# Antibody Fv variants against a halobacterial output domain

The starting antibody Fv covered a surface of the halobacterial output domain-containing protein from Halobacteriales that comprised helical segments rich in acidic and aromatic residues, a strand, and an adjoining glycine-containing turn.

Target sequence: MSEMAESATRVVLSYDPAGIDEVSRFWVEDELGSDDVAEHLRDAHGTLAEGDAVEEFVSKGCGVPVSVTLRVERVDGGAEIGNETAINVRPWD

Starting Fv: VH: QVQLQQPGAELVKPGASVKLSCKASGYDPDPPFTNWVKQRPGQGLEWIGNILPVNGETNYNERFKSKATLTVDTSSSTAYMQLSSLTSDDSAVYYCARAVSPMFDFEYWGQGTLVTVSA VL: EIVMTQAAPSVPVTPGESVSISCRSSKSLDHRYGLRFLYWFLQRPGQSPQLLIYRAKRRASGVPDRFSGSGSGTAFTLRISRVEAEDVGVYYCLQVYDGVLTFGAGTKLELK

The predicted pose of the binder on its target:
Amino acid sequence: MSEMAESATRVVLSYDPAGIDEVSRFWVEDELGSDDVAEHLRDAHGTLAEGDAVEEFVSKGCGVPVSVTLRVERVDGGAEIGNETAINVRPWD
Amino acid sequence: QVQLQQPGAELVKPGASVKLSCKASGYDPDPPFTNWVKQRPGQGLEWIGNILPVNGETNYNERFKSKATLTVDTSSSTAYMQLSSLTSDDSAVYYCARAVSPMFDFEYWGQGTLVTVSA
Amino acid sequence: EIVMTQAAPSVPVTPGESVSISCRSSKSLDHRYGLRFLYWFLQRPGQSPQLLIYRAKRRASGVPDRFSGSGSGTAFTLRISRVEAEDVGVYYCLQVYDGVLTFGAGTKLELK
Repeated sequence: MSEMAESATRVVLSYDPAGIDEVSRFWVEDELGSDDVAEHLRDAHGTLAEGDAVEEFVSKGCGVPVSVTLRVERVDGGAEIGNETAINVRPWD
Repeated sequence: QVQLQQPGAELVKPGASVKLSCKASGYDPDPPFTNWVKQRPGQGLEWIGNILPVNGETNYNERFKSKATLTVDTSSSTAYMQLSSLTSDDSAVYYCARAVSPMFDFEYWGQGTLVTVSA
Repeated sequence: EIVMTQAAPSVPVTPGESVSISCRSSKSLDHRYGLRFLYWFLQRPGQSPQLLIYRAKRRASGVPDRFSGSGSGTAFTLRISRVEAEDVGVYYCLQVYDGVLTFGAGTKLELK
């Protein structure tokens, strides 16, 4: 697999904090940084490109779902998303 | 750690109302939803509903919407459930339970309050 | 309306055996995060329920590694390897679908 072994080493995604209800923001942001969300993002997408928007659903507590739009800010390395691709989620700016 | 304190028992008459308390003690920043769960003797668990202390947001099991009313007093760190128009079907243990974060839902449970509805 | 089914009301076991307890939902829980909203609890006699597994496969703090969760879609399993006397009690699954939380009816684990 040496010829096509270029996986992304890191993907940076961002969200607009103003799009999250202030009351639940702490829980939503904690969930967005979790290993569960990182695993889901790696499993759900074979490739990601800068400027893509993806929807992520997180819990704001007790499984109550909240939808958050994530924008792909940067992809380091190749374009393919693999099991070892680092996932960073951060607020805009 | 958070501990949830509930009174042990309430004896009430049919047709009356009762207000059950669930007091959080210990370090409790940004408390998450408090859930209420019913268990009749020898039977399984039923989710009644939950309440978010910071803004009073509630979610109810449709079966309990006319029976239960959830409130919170943030100054005393106490959640309440009022049960109205009590019948023998309401005789049960009522638990409160809380998540610490979305990753650890239902981590802390009170010891339960036994409500006995007796004529 | 979601119905959660635990088909076995009780399961007898001998200490040291491994056992699996099943939970099925009437609808797929593979909404975008369905696997994340399936929980397992143990209620020992005379005690409050205790969280064992959250999000289908994650072990709660302090829970021995002989407990494991798996499954997706409509079918979920709690496995207990090397059952011990302290594992006696009733096991409940819990799911969230569209903001509604539903418990299964429970499966009682009994020693022989």

Binder residues carry the prefix H: (heavy chain) or L: (light chain) and are numbered sequentially along each chain, not by an antibody scheme. Target residues have no prefix. The heavy chain lay against Val23, Trp27 and Lys60, the light chain met Glu31, Asp36, Glu39, His40 and Phe57, and both contacted the turn from Gly61 to Val64.

All structures and binding outcomes were computational predictions, with no laboratory measurement. Each variant was made from the best design so far, called the parent sequence, and its changes were carried forward only where stated.

## 1. L:R58H

L:Arg58 in CDR-L2 formed salt bridges with Asp36 and Glu39. With histidine in its place, predicted binding was essentially unchanged. L:His58 only grazed Asp36, suggesting that these bridges were dispensable, perhaps because neighboring basic residues served the same acidic patch.

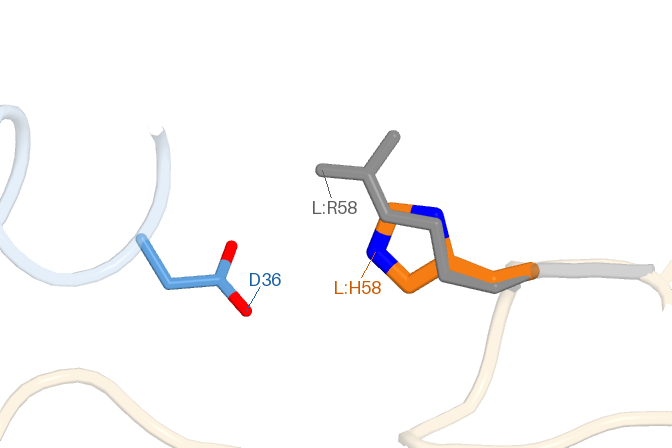
L:R58H beside Asp36, with the old side chain in gray, the new one in orange and the target in blue. The close-ups each come from a single predicted structure, whose polar contacts are dashed; only those that persist from model to model count as bonds in the text.

## 2. L:V96A

This change shortened L:Val96, a CDR-L3 residue resting against Gly63. Predicted affinity rose, and the variant became the parent sequence. L:Ala96 made only light contact with Cys62 and Gly63, so the gain may have come from leaving more room for the turn.

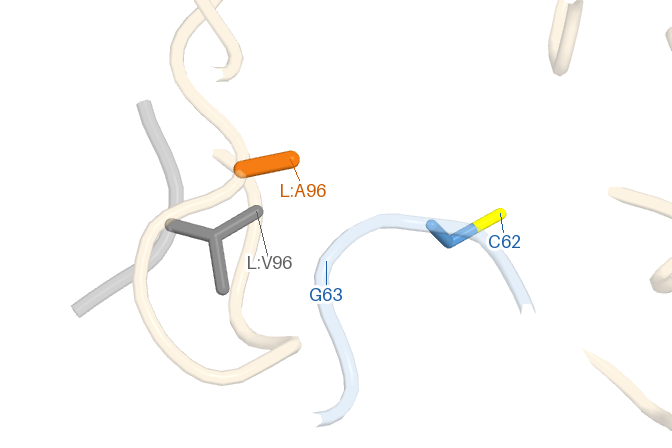
L:V96A next to Cys62 and Gly63.

## 3. H:P32W + L:A96T + L:D98L

H:Pro32 in CDR-H1 lightly touched Trp27. In CDR-L3, L:Ala96 bordered the turn and L:Asp98 shared a backbone hydrogen bond with Gly63. Predicted affinity stayed about level.

H:Trp32 lay against Ser24 and Trp27 and hydrogen-bonded to the Lys60 backbone, L:Leu98 met Pro65, and L:Thr96 remained a marginal contact. The salt bridge from L:Lys57 to Glu39 disappeared, so gains and losses may have canceled.

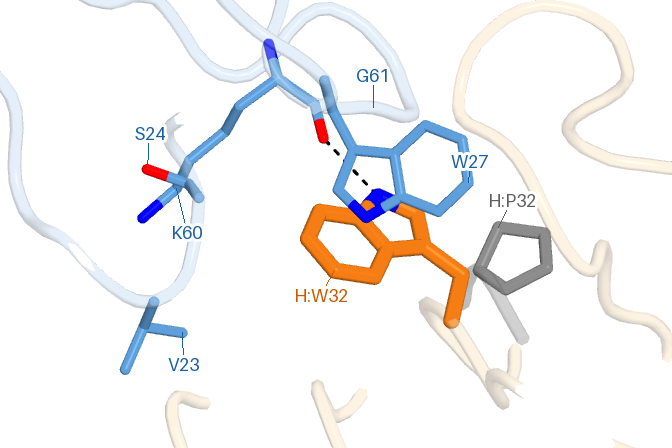
H:P32W with Ser24, Trp27 and Lys60.

## 4. H:D105I + L:Y33P + L:L35W

H:Asp105 in CDR-H3 sat against Cys62 and hydrogen-bonded to its backbone. In CDR-L1, L:Tyr33 contacted His40, Phe57 and Val58 and bonded to the Ser59 backbone, while L:Leu35 touched Asp36. Predicted binding was reduced.

The variant could not be placed reliably on the target. Isoleucine and proline lack side-chain hydrogen-bonding groups, a plausible cost, but the individual effects were not separable.

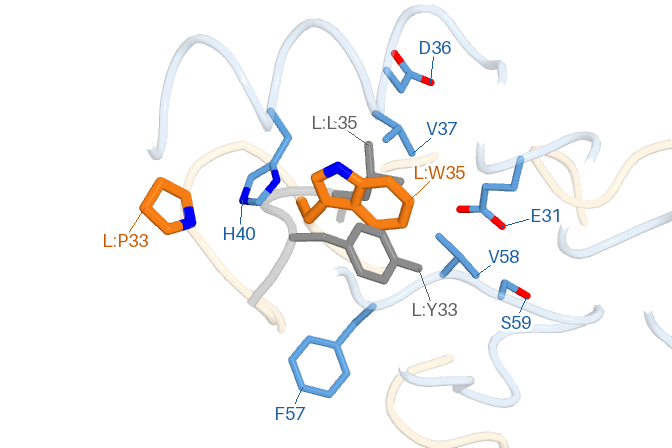
L:L35W and L:Y33P among Asp36, His40, Phe57, Val58 and Ser59.

## 5. H:D105L + L:H31Q + L:R32H

H:Asp105, the partner of Cys62, changed along with two CDR-L1 residues. L:His31 had brushed Phe57 and Pro65, and L:Arg32 had contacted Phe57 and bonded through its backbone to His40. Predicted affinity fell sharply. No dependable binding geometry emerged, and loss of the aspartate's hydrogen bond was one possible cause.

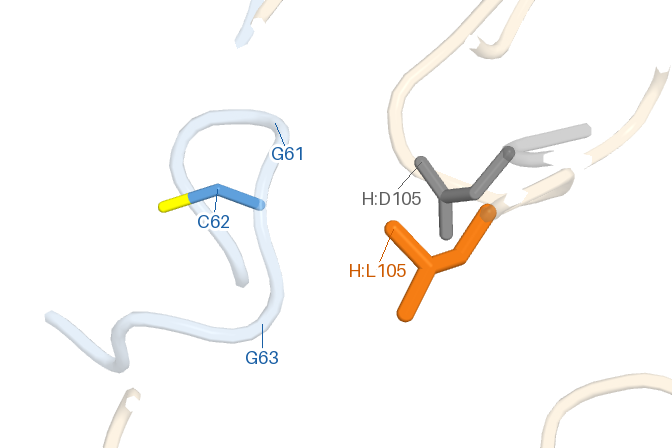
H:D105L at Gly61, Cys62 and Gly63.

## 6. H:N59W + H:D105F + L:F37V

All three original residues bordered the turn: H:Asn59 in CDR-H2 grazed Val64, H:Asp105 bonded to Cys62, and L:Phe37 in CDR-L1 covered Ser59 and Gly63. The variant had far lower predicted affinity. Its contacts were too uncertain to interpret, although two new aromatic groups could have crowded the turn while valine withdrew support from it.

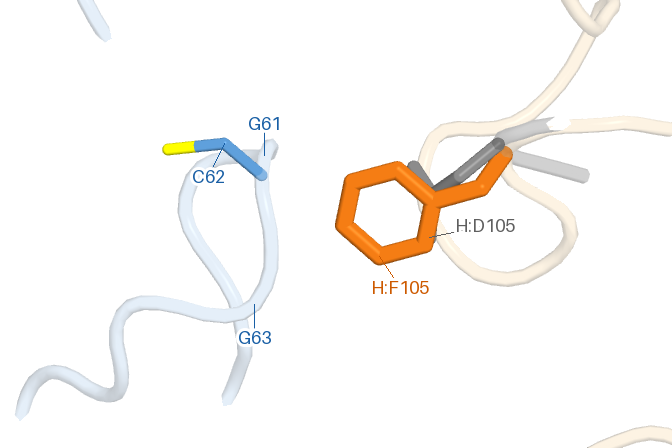
H:D105F beside Gly61, Cys62 and Gly63.

## 7. H:D30L + H:P102G + L:R32H

H:Asp30 in CDR-H1 skimmed Trp27, H:Pro102 in CDR-H3 rested on Trp27 and Lys60, and L:Arg32 engaged His40 and Phe57. Predicted binding was greatly reduced, and the complex had no well-defined arrangement. Glycine may have both removed the proline's packing surface and loosened CDR-H3, but it was not tested alone.

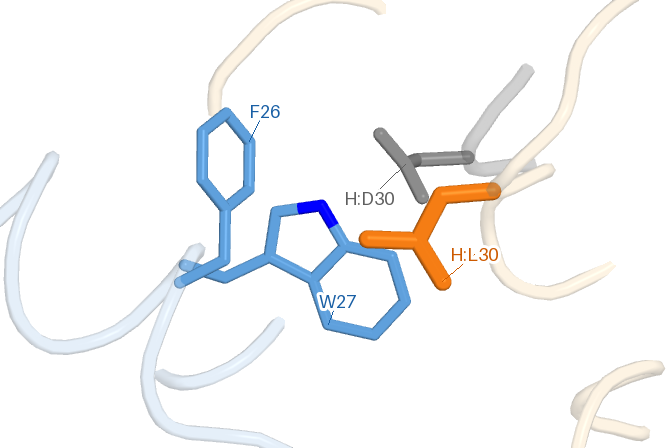
H:D30L near Phe26 and Trp27, with the variant superimposed on the parent's pose.

## 8. H:N55W + L:A96L + L:D98Y

Larger side chains replaced H:Asn55, which contacted Val23 from CDR-H2, and L:Ala96 and L:Asp98, both beside Gly63. Predicted affinity fell.

H:Trp55 reached Ser24 and Lys60, L:Leu96 met Cys62, and L:Tyr98 met Pro65. However, L:Gly99 lost its backbone hydrogen bond with Gly63, H:Phe33 left Val64, and L:Arg32 left Phe57. The added bulk probably disturbed the existing fit around the turn.

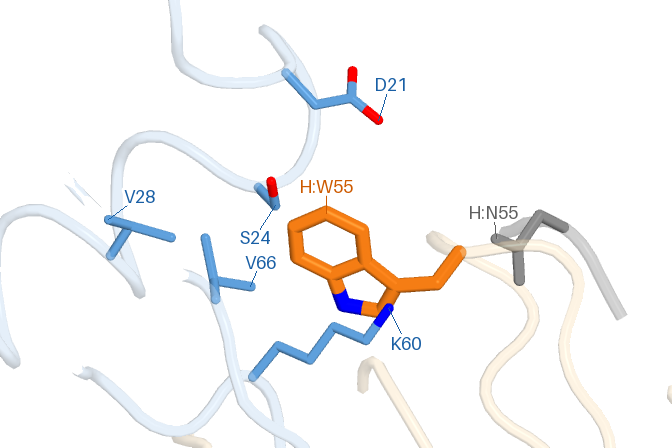
H:N55W with Asp21, Ser24, Val28, Lys60 and Val66.

## 9. H:P32Q + H:F33D + H:E57Q

In CDR-H1, H:Pro32 grazed Trp27 and H:Phe33 covered Gly61, Cys62 and Val64. H:Glu57 in CDR-H2 formed a salt bridge with Lys60. A large fall in predicted affinity followed their replacement, and no trustworthy pose was obtained. Exchanging an aromatic face for a charge and neutralizing the partner of Lys60 could each have contributed.

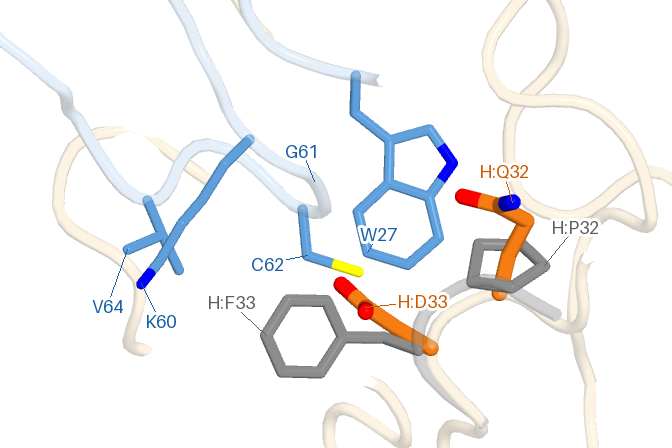
H:F33D and H:P32Q, overlaid on the parent's pose, near Trp27, Gly61, Cys62 and Val64.

## 10. H:M103P + L:R32L + L:G34A

H:Met103 in CDR-H3 made glancing contacts with Asp30, Glu31 and Ser34. In CDR-L1, L:Arg32 engaged His40 and Phe57, and L:Gly34 just reached His40. Predicted binding was improved, and all three changes entered the parent sequence.

L:Ala34 settled against His40, and L:Leu32 kept both of the arginine's interactions. H:Pro103 only brushed Glu31, but H:Pro102 gained contact with Asp30, while H:Asn55 lost Val23. A stiffer CDR-H3 or the added methyl group at His40 may have helped, though neither was isolated.

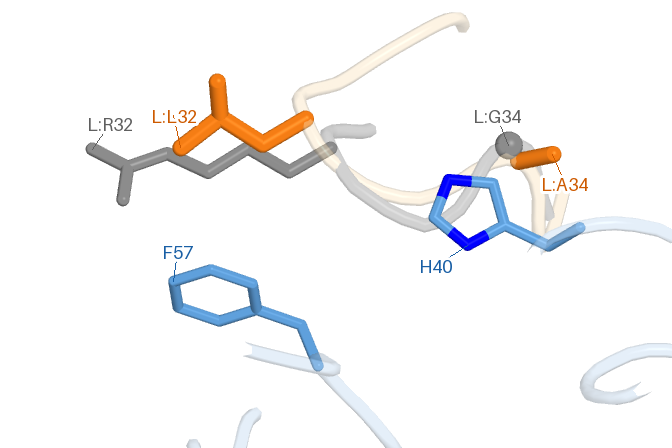
L:R32L and L:G34A beside His40 and Phe57.

## 11. H:L52M

H:Leu52 in CDR-H2 had no consistent contact with the target. Predicted affinity was higher with methionine, which was retained in the parent sequence. H:Met52 lightly touched Lys60, and L:Leu35 gained contact with Val58. The longer, unbranched side chain may have fitted better, although these small differences did not fully explain the gain.

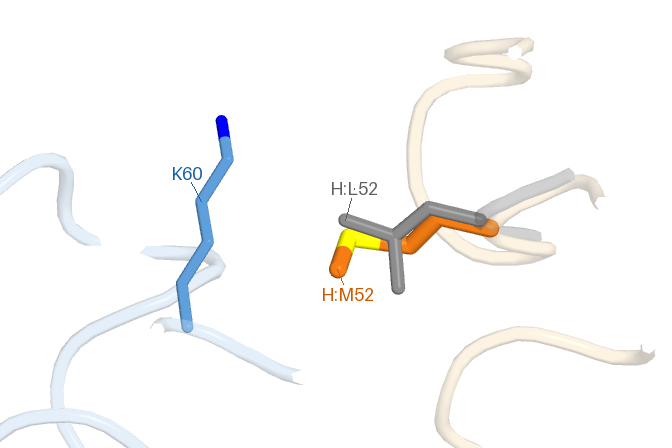
H:L52M near Lys60.

## 12. H:P103S + H:D105K + L:D98N

H:Pro103 grazed Trp27 and Asp30, and L:Asp98 grazed Gly63 and Pro65. H:Asp105 now contacted Trp27 as well as bonding to Cys62. Predicted affinity fell steeply.

The binder shifted, and neither new heavy-chain residue held a stable contact. L:Asn98 bonded to the Gly63 backbone and met Pro65, and H:Phe104 reached Glu31 and Gly61, but contacts with Val23, Phe26 and Trp27 were lost. Lysine probably could not substitute for the short hydrogen-bond acceptor at Cys62.

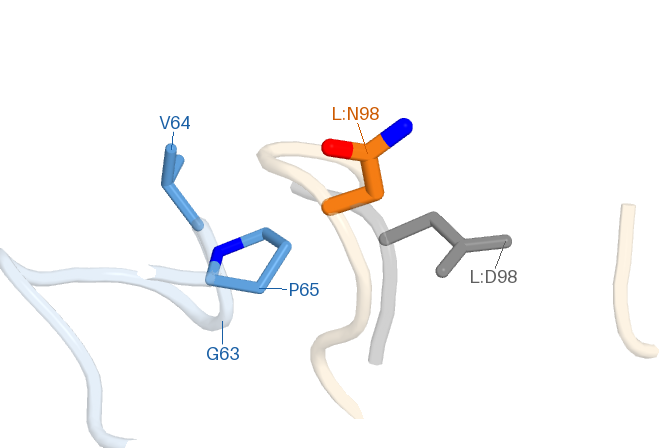
L:D98N with Gly63, Val64 and Pro65.

## 13. L:R58H

This change recurred in the updated parent sequence, where L:Arg58 still bridged Asp36 and Glu39. It left predicted binding about the same. L:His58 lay against Asp36 and hydrogen-bonded to it, again suggesting that this position did not need a full positive charge.

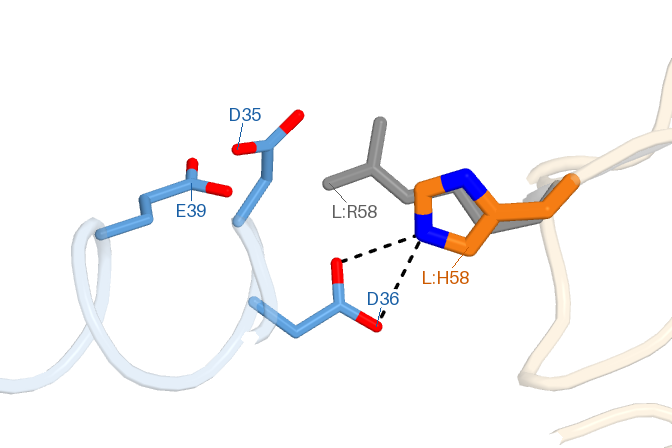
L:R58H facing Asp35, Asp36 and Glu39.

## 14. H:P102Y + L:L32M + L:G99F

H:Pro102 nestled against Phe26, Trp27 and Asp30, L:Leu32 touched Phe57, and L:Gly99 in CDR-L3 shared a backbone hydrogen bond with Gly63. Predicted affinity was much lower.

H:Tyr102 exchanged Phe26 for Glu31, L:Met32 kept Phe57, and L:Phe99 met Val64 without the backbone bond. Replacing proline and glycine, which both have distinctive backbone preferences, may have distorted the two CDR3 loops.

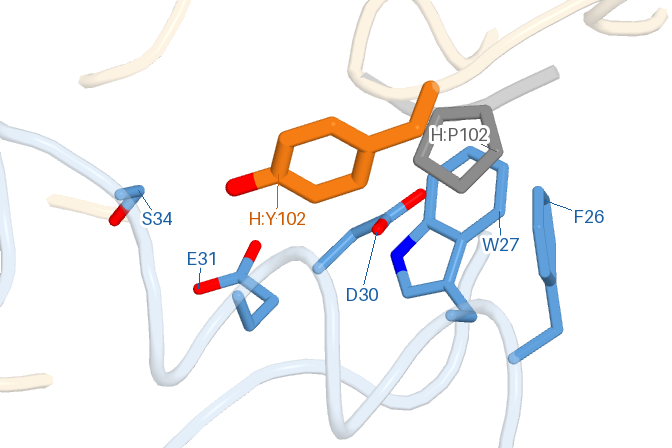
H:P102Y among Phe26, Trp27, Asp30 and Glu31.

## 15. L:R55L

L:Arg55 in CDR-L2 formed salt bridges with Glu31 and Asp36. This single change strongly reduced predicted binding. L:Leu55 made no lasting contact, and L:Lys57 switched from Glu39 to Asp36. Unlike L:Arg58, this arginine appeared to be a central anchor on the acidic patch, a role that a shorter, nonpolar residue could not fill.

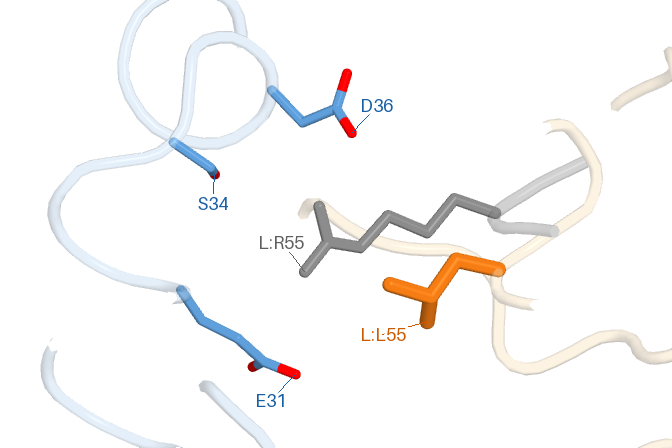
L:R55L opposite Glu31, Ser34 and Asp36.

## 16. L:G99E

L:Gly99, the backbone partner of Gly63, was changed alone. Predicted affinity fell by a wide margin. The hydrogen bond was lost, and L:Glu99 merely skimmed Val64 and Pro65. Because phenylalanine had also failed to keep this bond, the close approach probably depended on glycine's size or backbone freedom.

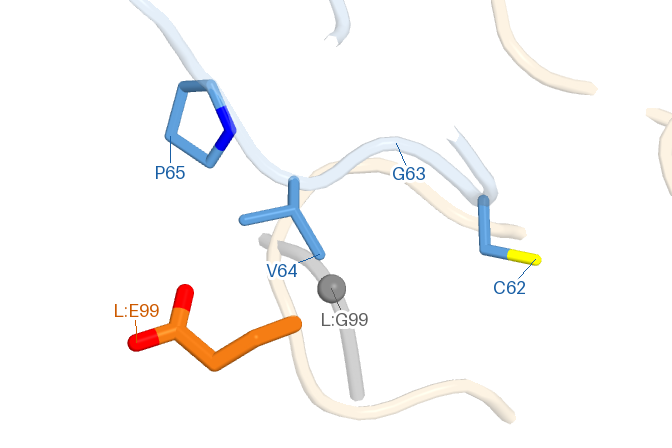
L:G99E beside Cys62, Gly63, Val64 and Pro65.

## 17. H:F33Y + H:N59I + H:P103K

H:Phe33 covered Gly61, Cys62 and Val64, H:Asn59 brushed Val64, and H:Pro103 brushed Trp27 and Asp30. Together, the replacements greatly reduced predicted binding.

H:Tyr33 and H:Ile59 kept the earlier contacts, H:Lys103 grazed Asp30, and H:Asp105 lost Trp27. These modest differences did not explain so large a fall. Burial of the tyrosine hydroxyl or loss of proline's rigidity remained possible causes.

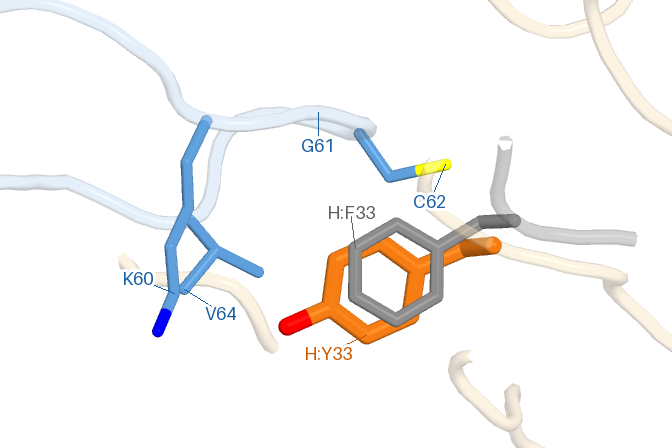
H:F33Y with Lys60, Gly61, Cys62 and Val64.

## 18. H:A99V

H:Ala99 in CDR-H3 lay against Trp27. With valine, predicted affinity was lower. The Trp27 contact persisted, so the cause was unclear, though a branched side chain may have been too large for the space.

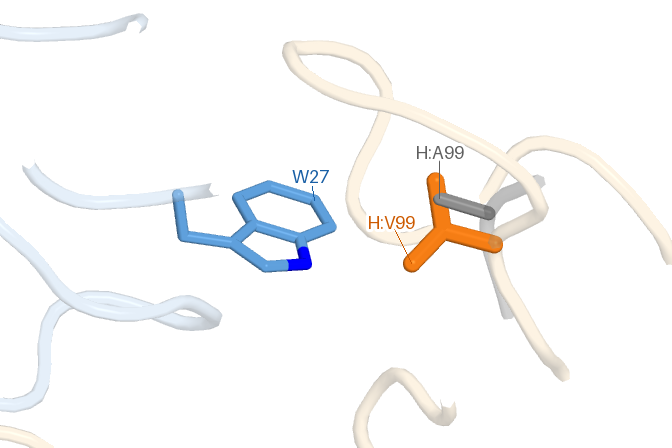
H:A99V next to Trp27.

## Final design and target preferences

The best design was variant 11, which carried H:L52M + H:M103P + L:R32L + L:G34A + L:V96A. Its predicted affinity was far higher than that of the starting Fv, although its interface was modelled with only moderate confidence.

Final Fv: VH: QVQLQQPGAELVKPGASVKLSCKASGYDPDPPFTNWVKQRPGQGLEWIGNIMPVNGETNYNERFKSKATLTVDTSSSTAYMQLSSLTSDDSAVYYCARAVSPPFDFEYWGQGTLVTVSA VL: EIVMTQAAPSVPVTPGESVSISCRSSKSLDHLYALRFLYWFLQRPGQSPQLLIYRAKRRASGVPDRFSGSGSGTAFTLRISRVEAEDVGVYYCLQAYDGVLTFGAGTKLELK

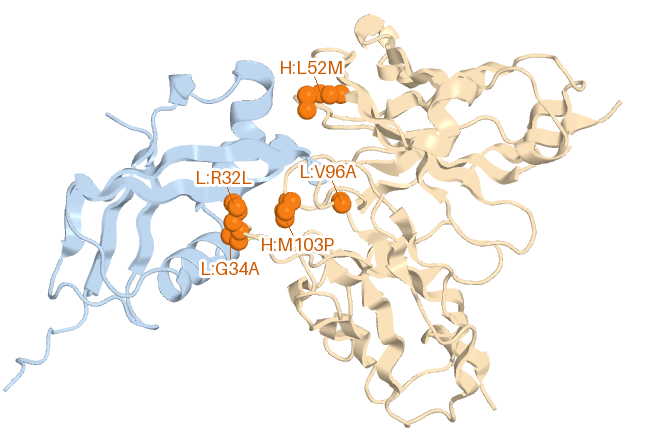
The final complex, with the target in pale blue, the binder in pale orange and side chains that differ from the start as orange spheres.

At the Gly61 to Val64 turn, the predictions favored small CDR-L3 residues and backbone hydrogen bonds, with single changes supporting L:Ala96 and L:Gly99. They also favored keeping the carboxylate of H:Asp105 at Cys62, the nonpolar ring of H:Phe33 over the turn and acidic H:Glu57 opposite Lys60, although these were changed only in combinations.

On the acidic patch, the predictions favored a long, positively charged side chain at L:Arg55, whereas L:Arg58 tolerated histidine. Around Trp27 they favored compact H:Ala99 and, on evidence from combined changes, H:Pro102 and H:Pro103. Flexible H:Met52 was preferred near Lys60, and nonpolar L:Leu32 and L:Ala34 were compatible with Phe57 and His40. Predicted affinity was best served by preserving these polar anchors and avoiding extra bulk at L:Ala96, L:Gly99 and H:Ala99, even where a larger residue offered new contacts.